# Tuning a minibinder against an ASCH domain-containing protein

The target is an ASCH domain-containing protein from Pseudarcicella hirudinis.

Target sequence: MDNKPEKISFSKNWNHKLDCEYFTTFRLFNPEKYFEGRSVEIHENGVLKKTAVIQSVRVLYLSQINGWMTAIDAGCGVEYFEKIIKTMYKNKVSDFTTQKFHFLLLRTLQ

Starting binder: DDEDDDDDDDDDDFDGDSEEFELDLKKSRSPEYQKVYKKGLDLFVELEKAKDKAAKQSLEKKLEEILEILEKIQKKRQ

Structure prediction before any mutation:
Amino acid sequence: MDNKPEKISFSKNWNHKLDCEYFTTFRLFNPEKYFEGRSVEIHENGVLKKTAVIQSVRVLYLSQINGWMTAIDAGCGVEYFEKIIKTMYKNKVSDFTTQKFHFLLLRTLQ
Amino acid sequence: DDEDDDDDDDDDDFDGDSEEFELDLKKSRSPEYQKVYKKGLDLFVELEKAKDKAAKQSLEKKLEEILEILEKIQKKRQ
Repeated sequence: MDNKPEKISFSKNWNHKLDCEYFTTFRLFNPEKYFEGRSVEIHENGVLKKTAVIQSVRVLYLSQINGWMTAIDAGCGVEYFEKIIKTMYKNKVSDFTTQKFHFLLLRTLQ
Repeated sequence: DDEDDDDDDDDDDFDGDSEEFELDLKKSRSPEYQKVYKKGLDLFVELEKAKDKAAKQSLEKKLEEILEILEKIQKKRQ
């Protein structure tokens, strides 16, 4: 009864990363949802684009991101990235200083 | 009635069209930028495979160099 694949959705193809074999995403901490080896569907703006596998998972606080992480994830600097994350999750996160996030590395499957 | 359809994976949407973010997207599309960007992704793939602390530190330093190159490319296009 687990034939419903997990879905990871993107509203836009940020920095064209979804066209790459490897790409990343930054999500709220949910280890039951995001774990190494899990196959996922990648949806762009509600449309299935491809499938991928979660190749690695980091757990970190927002204060632990750095410039190369935000560059490869969204093509922007740390300050702007933090604004985006705080806006995106404002209704789900009460205290960003204690909220854990996942930094996922995904590999496109054929 | 117990519904387990709490679907949080739809909430990675960057809210709205930020003018600053749209400008960054345009800059990041240059062929030169994308070539270096892809090298950065490849380095991160290697970093996540690395087991040795010294190897991890070396790869992180290379990733910081990639960031500096990306920033330089972005400044050239202004």

Every structure and binding verdict here comes from computation rather than experiment.

## The binder's loop and helices

Q: Binder loop residue D11 grazes target K92, while helix 1's S28 and R29 hydrogen-bond to target N15 and H16. What affinity change is expected from D11→W, S28→H and R29→T?

A: None to speak of, so the start remains the running best. The pose shifts, W11 settles against target W14, F81, I84 and M88, and T29 lacks the hydrogen bond. Gains and losses may cancel.

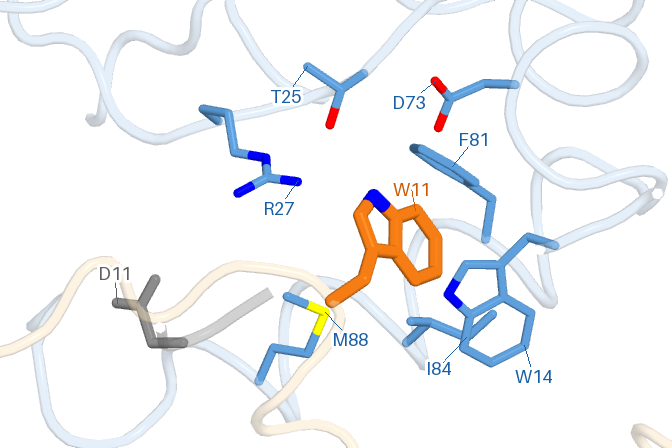
D11→W near target W14, F81 and M88, old binder overlaid on the new pose (old side chain gray, new orange, target blue). Each close-up shows one of several predicted models, with close polar atoms joined by dashes; the description keeps to bonds found in a majority of the models.

Q: Binder L41 rests on target C20, D24 brushes target Y80, and L70 skims target A71. Does binding get worse or better with D24→Y, L41→F and L70→P?

A: Much worse, the prediction says. In a shifted pose, F41 meets target Y22, F23, T24 and I72. Its bulk may displace the binder, or proline may distort helix 3.

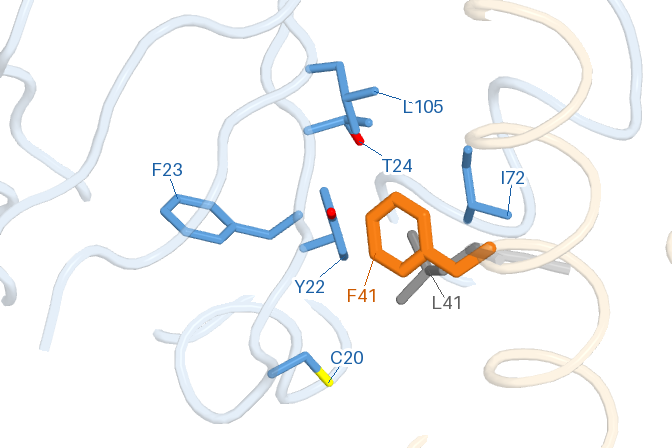
L41→F among target C20, Y22, F23, T24 and I72.

Q: Binder R29 and Q34 lie by target H16, and L63 leans on target W68. Will R29→T, Q34→N and L63→I let the binder engage more strongly?

A: No, it is predicted to engage far less strongly, with no reliable placement. R29→T also appears in the neutral first mutant, so suspicion falls on the other replacements.

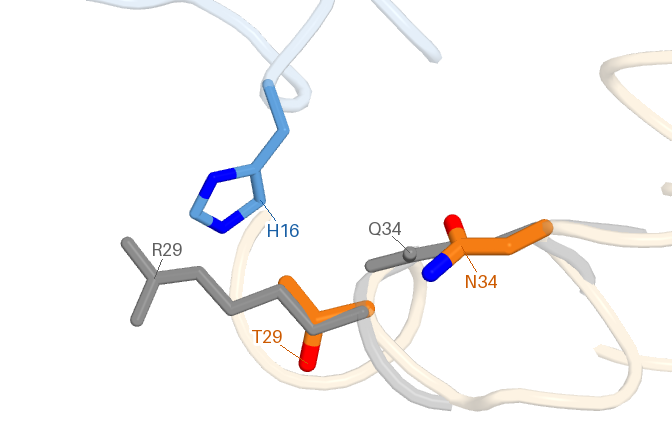
R29→T and Q34→N near target H16, overlaid on the earlier pose.

Q: Binder F21 nestles among target W14, Y80 and I84, while E22 and E48 form salt bridges with target K12 and R58. Do F21→G, E22→S and E48→D make the binder stick better?

A: No, predicted binding gets worse. Both bridges vanish, and G21 only grazes target Y80. The shorter residues probably cannot span the gap.

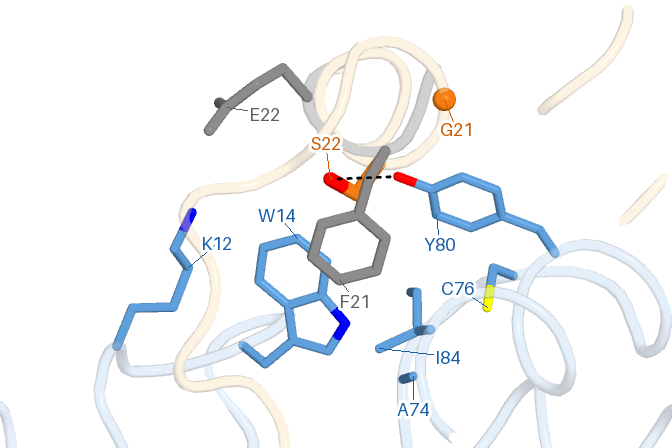
F21→G and E22→S beside target K12, W14, Y80 and I84.

Q: Binder Y37 hydrogen-bonds to the backbone of target I72, D13 brushes target M88, and Q74 has no lasting partner. Is the mutant with D13→L, Y37→F and Q74→K a downgrade?

A: No, a predicted upgrade, and all three replacements enter the running best. F37 lies against target K17 and I72, and K74 bonds to the backbone of target G75. Lysine suits a backbone oxygen, and the tyrosine hydroxyl seems dispensable, but no replacement can claim sole credit.

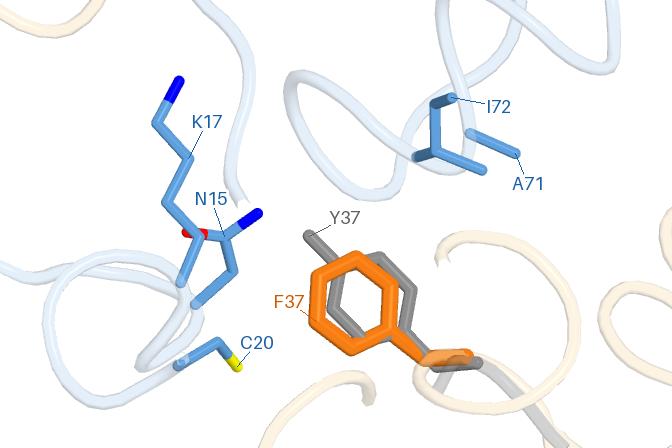
Y37→F near target N15, K17 and I72.

## Around target W68, R58 and W14

Q: Binder F44 sits among target T24, W68, I72, F103 and L105. E48 pairs with target R58, and D8 makes a backbone hydrogen bond with target K92. How should affinity change with D8→P, F44→Y and E48→Q?

A: A decrease is expected. Y44 keeps the same neighbors, but Q48 loses the salt bridge and P8 lets go. The missing charge may matter, as may a hydroxyl in a greasy pocket.

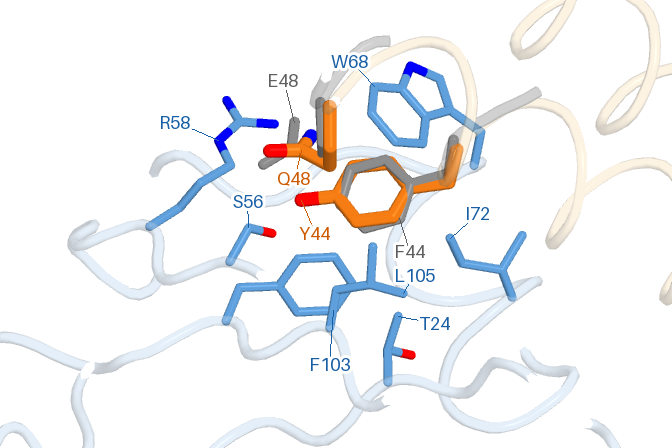
F44→Y and E48→Q with target R58, W68, I72 and F103.

Q: Binder F44 fills that pocket, D9 grazes target M88, and D12 touches target F10. Is binding better or worse with D9→L, D12→N and F44→Q?

A: Far worse, as modelled. The pose moves, and Q44 hydrogen-bonds to target W68 but abandons most of the pocket. New hydrophobic contacts from L9 apparently cannot compensate.

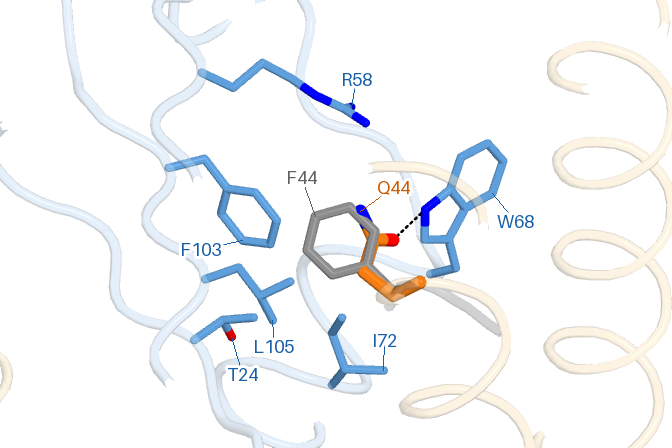
F44→Q amid target T24, W68, I72, F103 and L105.

Q: Binder E3 and D5 have no regular partners, and D9 only skims the target. Will E3→R, D5→E and D9→N strengthen engagement?

A: No, computed strength is about the same, and the running best stands. N9 gains a backbone hydrogen bond with target K92, perhaps worth little in a flexible loop.

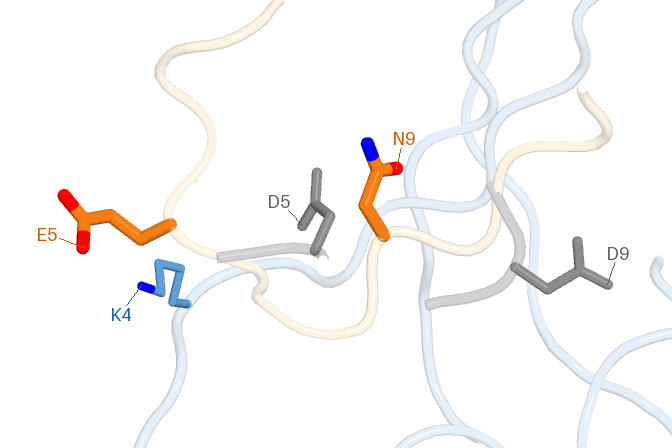
D9→N and D5→E with target K4, old binder overlaid on the new pose.

Q: Binder F21 contacts target C76, Y80 and I84, L25 meets target W14, and L13 brushes target M88. Do L13→F, F21→R and L25→V help the binder stick?

A: No, predicted binding stays roughly level, so none is kept. All three new residues touch target W14, and R21 also reaches target Y80 and the backbone of A74. Arginine's long stem may partly stand in for the ring.

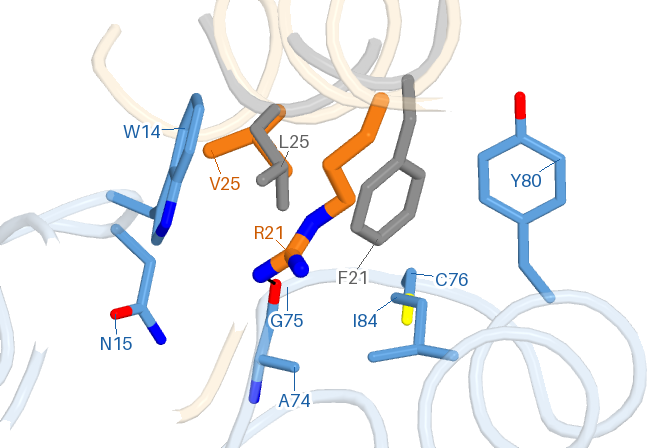
F21→R and L25→V near target W14, A74 and Y80.

Q: Binder F44 and L47 both press against target W68, while Q34 bonds to the backbone of target N15. Should Q34→S, F44→H and L47→Y count as a downgrade?

A: Yes, a large predicted one. S34 disengages, H44 loses target T24, and Y47 hydrogen-bonds to target R58. Histidine is plausibly too polar here, though tyrosine could also crowd its neighbors.

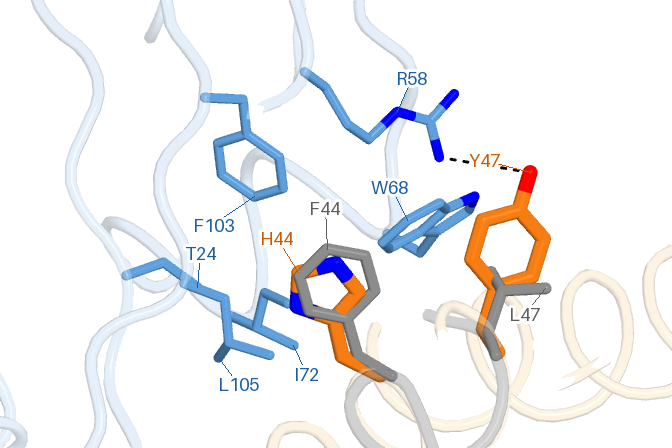
F44→H and L47→Y by target T24, R58 and W68.

Q: Binder E48 engages target S56, R58 and L105, D8 bonds with target K92, and D1 is free. What affinity change is expected from D1→F, D8→Q and E48→L?

A: A large decrease, with no trustworthy pose to inspect. Leucine can supply neither glutamate's salt bridge nor its side-chain hydrogen bond, which is one possible cause.

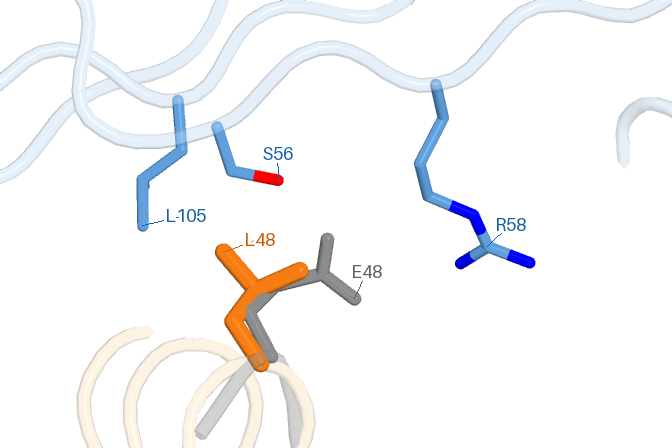
E48→L with target S56, R58 and L105.

Q: Binder E22 touches target W14, Y33 skims target A71 and G75, and Q34 bonds to target N15. Does binding worsen or improve with E22→L, Y33→Q and Q34→Y?

A: It is predicted to worsen. L22 still meets target W14, but Q33 detaches, Y34 lacks the hydrogen bond, and the pose shifts. Losing polar anchors may loosen this edge.

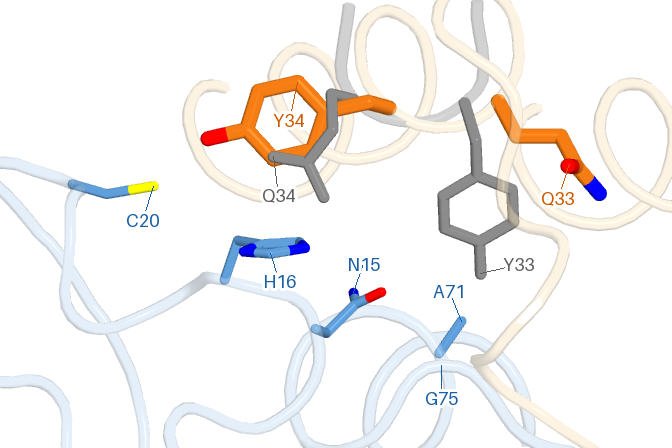
Q34→Y and Y33→Q near target N15, H16, A71 and G75.

Q: Binder D8 has its bond with target K92, whereas D1 and K38 lack stable contacts. Will D1→Y, D8→E and K38→R tighten the grip?

A: No, the modelled grip is similar, and the running best is unchanged. R38 reaches target C20 and E8 grazes target S9, probably a minor trade.

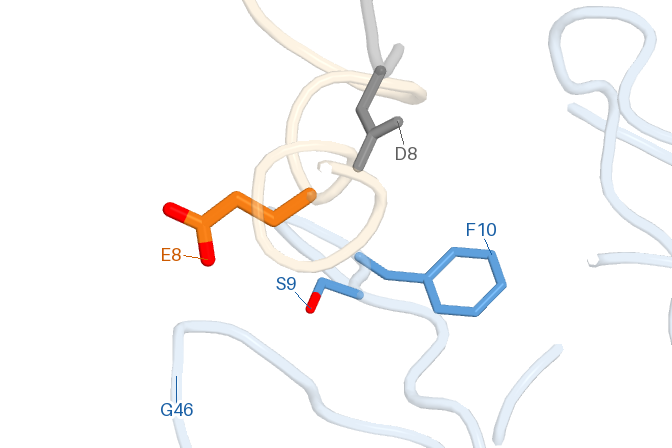
D8→E near target S9 and F10, old binder overlaid on the new pose.

Q: Binder L47 and L63 both rest on target W68, and D11 makes a backbone hydrogen bond with target R27. Do D11→Q, L47→W and L63→V make the binder stick better?

A: No, predicted binding is far worse, and no dependable pose emerges. Enlarging one leucine and shortening the other may spoil the fit around target W68.

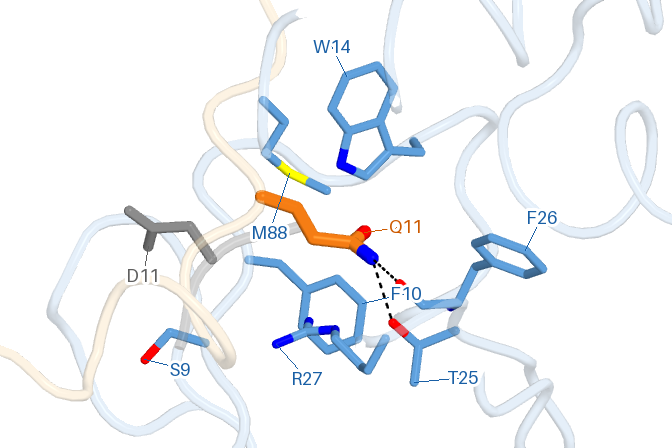
D11→Q with target F10, W14, R27 and M88.

Q: Binder L25 and R29 contact target W14, and E48 pairs with target R58. Are L25→G, R29→N and E48→I a step down from the running best?

A: Yes, a computed downgrade. G25 and N29 lose target W14, while I48 touches target S56 and L105 without any polar bond. Hydrophobic contact seems a poor substitute for charge, and glycine may also weaken helix 1.

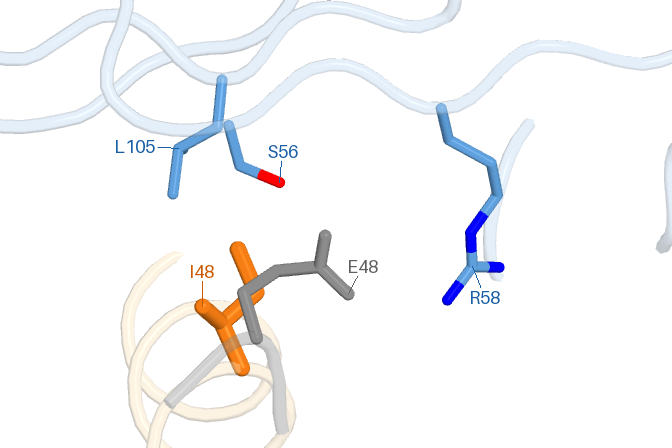
E48→I beside target S56, R58 and L105.

## The target's Y80 patch and the binder's flanks

Q: Binder F21 lies against target C76, Y80 and I84, while E3 and D17 have no settled contacts. What is the expected affinity change for E3→I, D17→E and F21→L?

A: An increase, and this mutant becomes the running best. L21 retains target Y80 and I84, while I3 and E17 stay free. Binder D24 now meets target Y80, and S28 bonds to the backbone of target G75. Leucine may let helix 1 settle better, though its effect is not isolated.

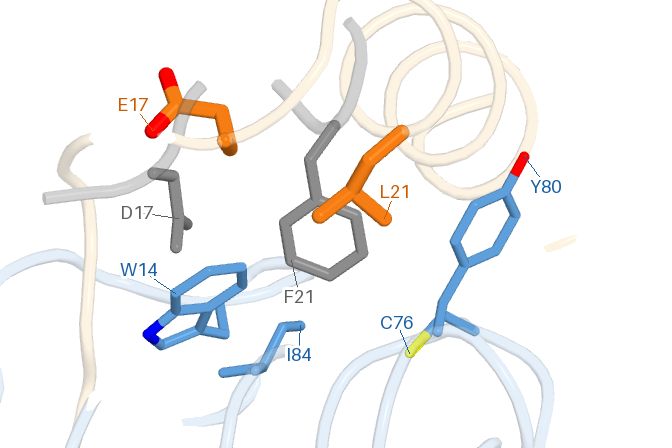
F21→L and D17→E with target W14, C76, Y80 and I84.

Q: Binder D1, S18 and K27 make no persistent target contact. Will D1→N, S18→I and K27→D let the binder engage more strongly?

A: No, less strongly, by prediction. The pose shifts, and hydrogen bonds to target S11 and G75 disappear. The new residues also lack partners, so their contacts do not explain this.

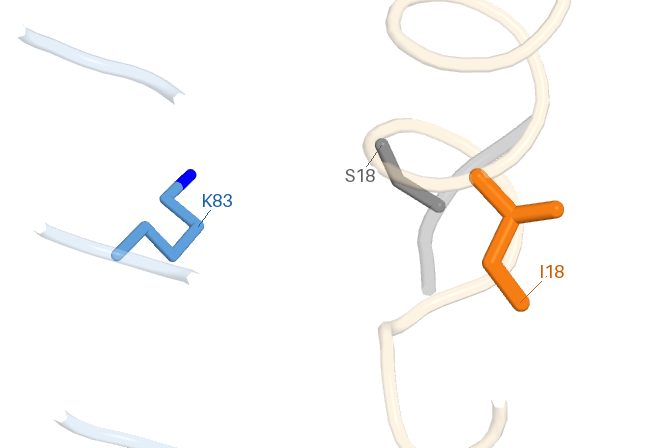
S18→I near target K83.

Q: Binder G40 sits just by target I72, L63 leans on target W68, and D9 brushes target K92. Is binding worse or better with D9→W, G40→F and L63→V?

A: Much worse, the calculation suggests. F40 presses on target W68 and I72, V63 keeps its partner, and W9 finds none. The added ring may overfill the interface, or valine may support it poorly.

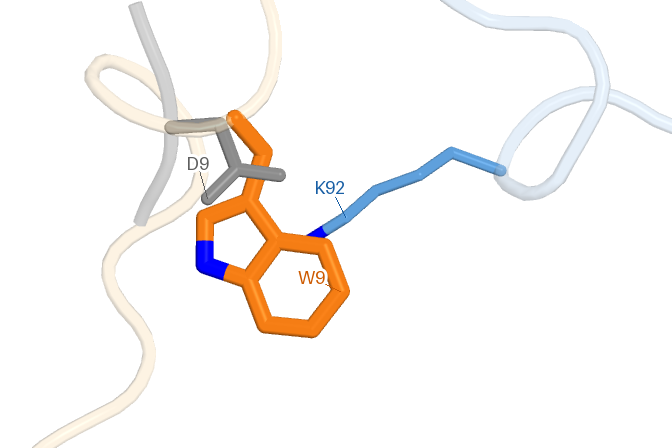
D9→W near target K92.

Q: Binder D12 engages target F10, S11 and W14, L13 grazes that area, and L67 covers target G67 and W68. Are D12→E, L13→K and L67→F a downgrade?

A: No, essentially a lateral move in predicted binding, and it is not kept. F67 holds the same partners, while E12 and K13 make only glancing contact. Those loop contacts may contribute little.

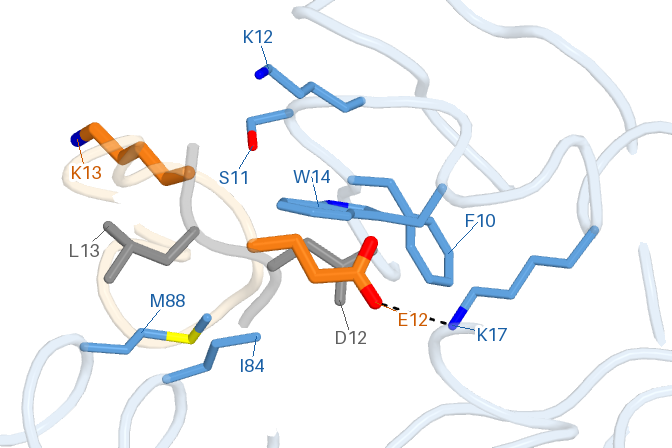
D12→E and L13→K near target F10, S11, W14 and M88.

## The whole interface

The overall best carries E3→I, D13→L, D17→E, F21→L, Y37→F and Q74→K. Its interface is confidently modelled, and it is predicted to bind far better than the start.

Final binder: DDIDDDDDDDDDLFDGESEELELDLKKSRSPEYQKVFKKGLDLFVELEKAKDKAAKQSLEKKLEEILEILEKIKKKRQ

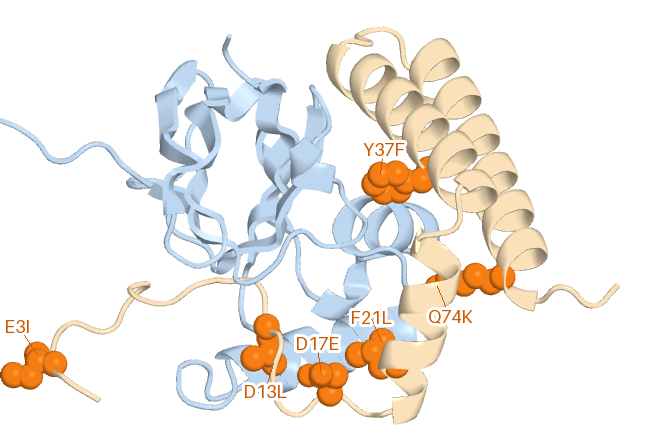
The final complex, target pale blue and binder pale orange, with changed side chains as orange spheres.

The predictions favor keeping helix 2's anchors. Binder position 44 wants phenylalanine against target W68, I72, F103 and L105, and position 48 wants glutamate, with the length and charge to reach target S56 and R58. Leucines at binder 47 and 63 suit target W68. Every mutant altering any of these four fares worse, although each carries other replacements too.

Nearby positions allow more freedom. The favored combination has binder L21 against target Y80 and I84, F37 against target I72, and K74 reaching target G75, while extra loop contacts bring little predicted reward. The results argue against polar groups at binder 44, shorter or uncharged residues at 48 and beta-branched residues at 63, and more tentatively against large rings at 40, 41 or 47 and new glycines or prolines within helices.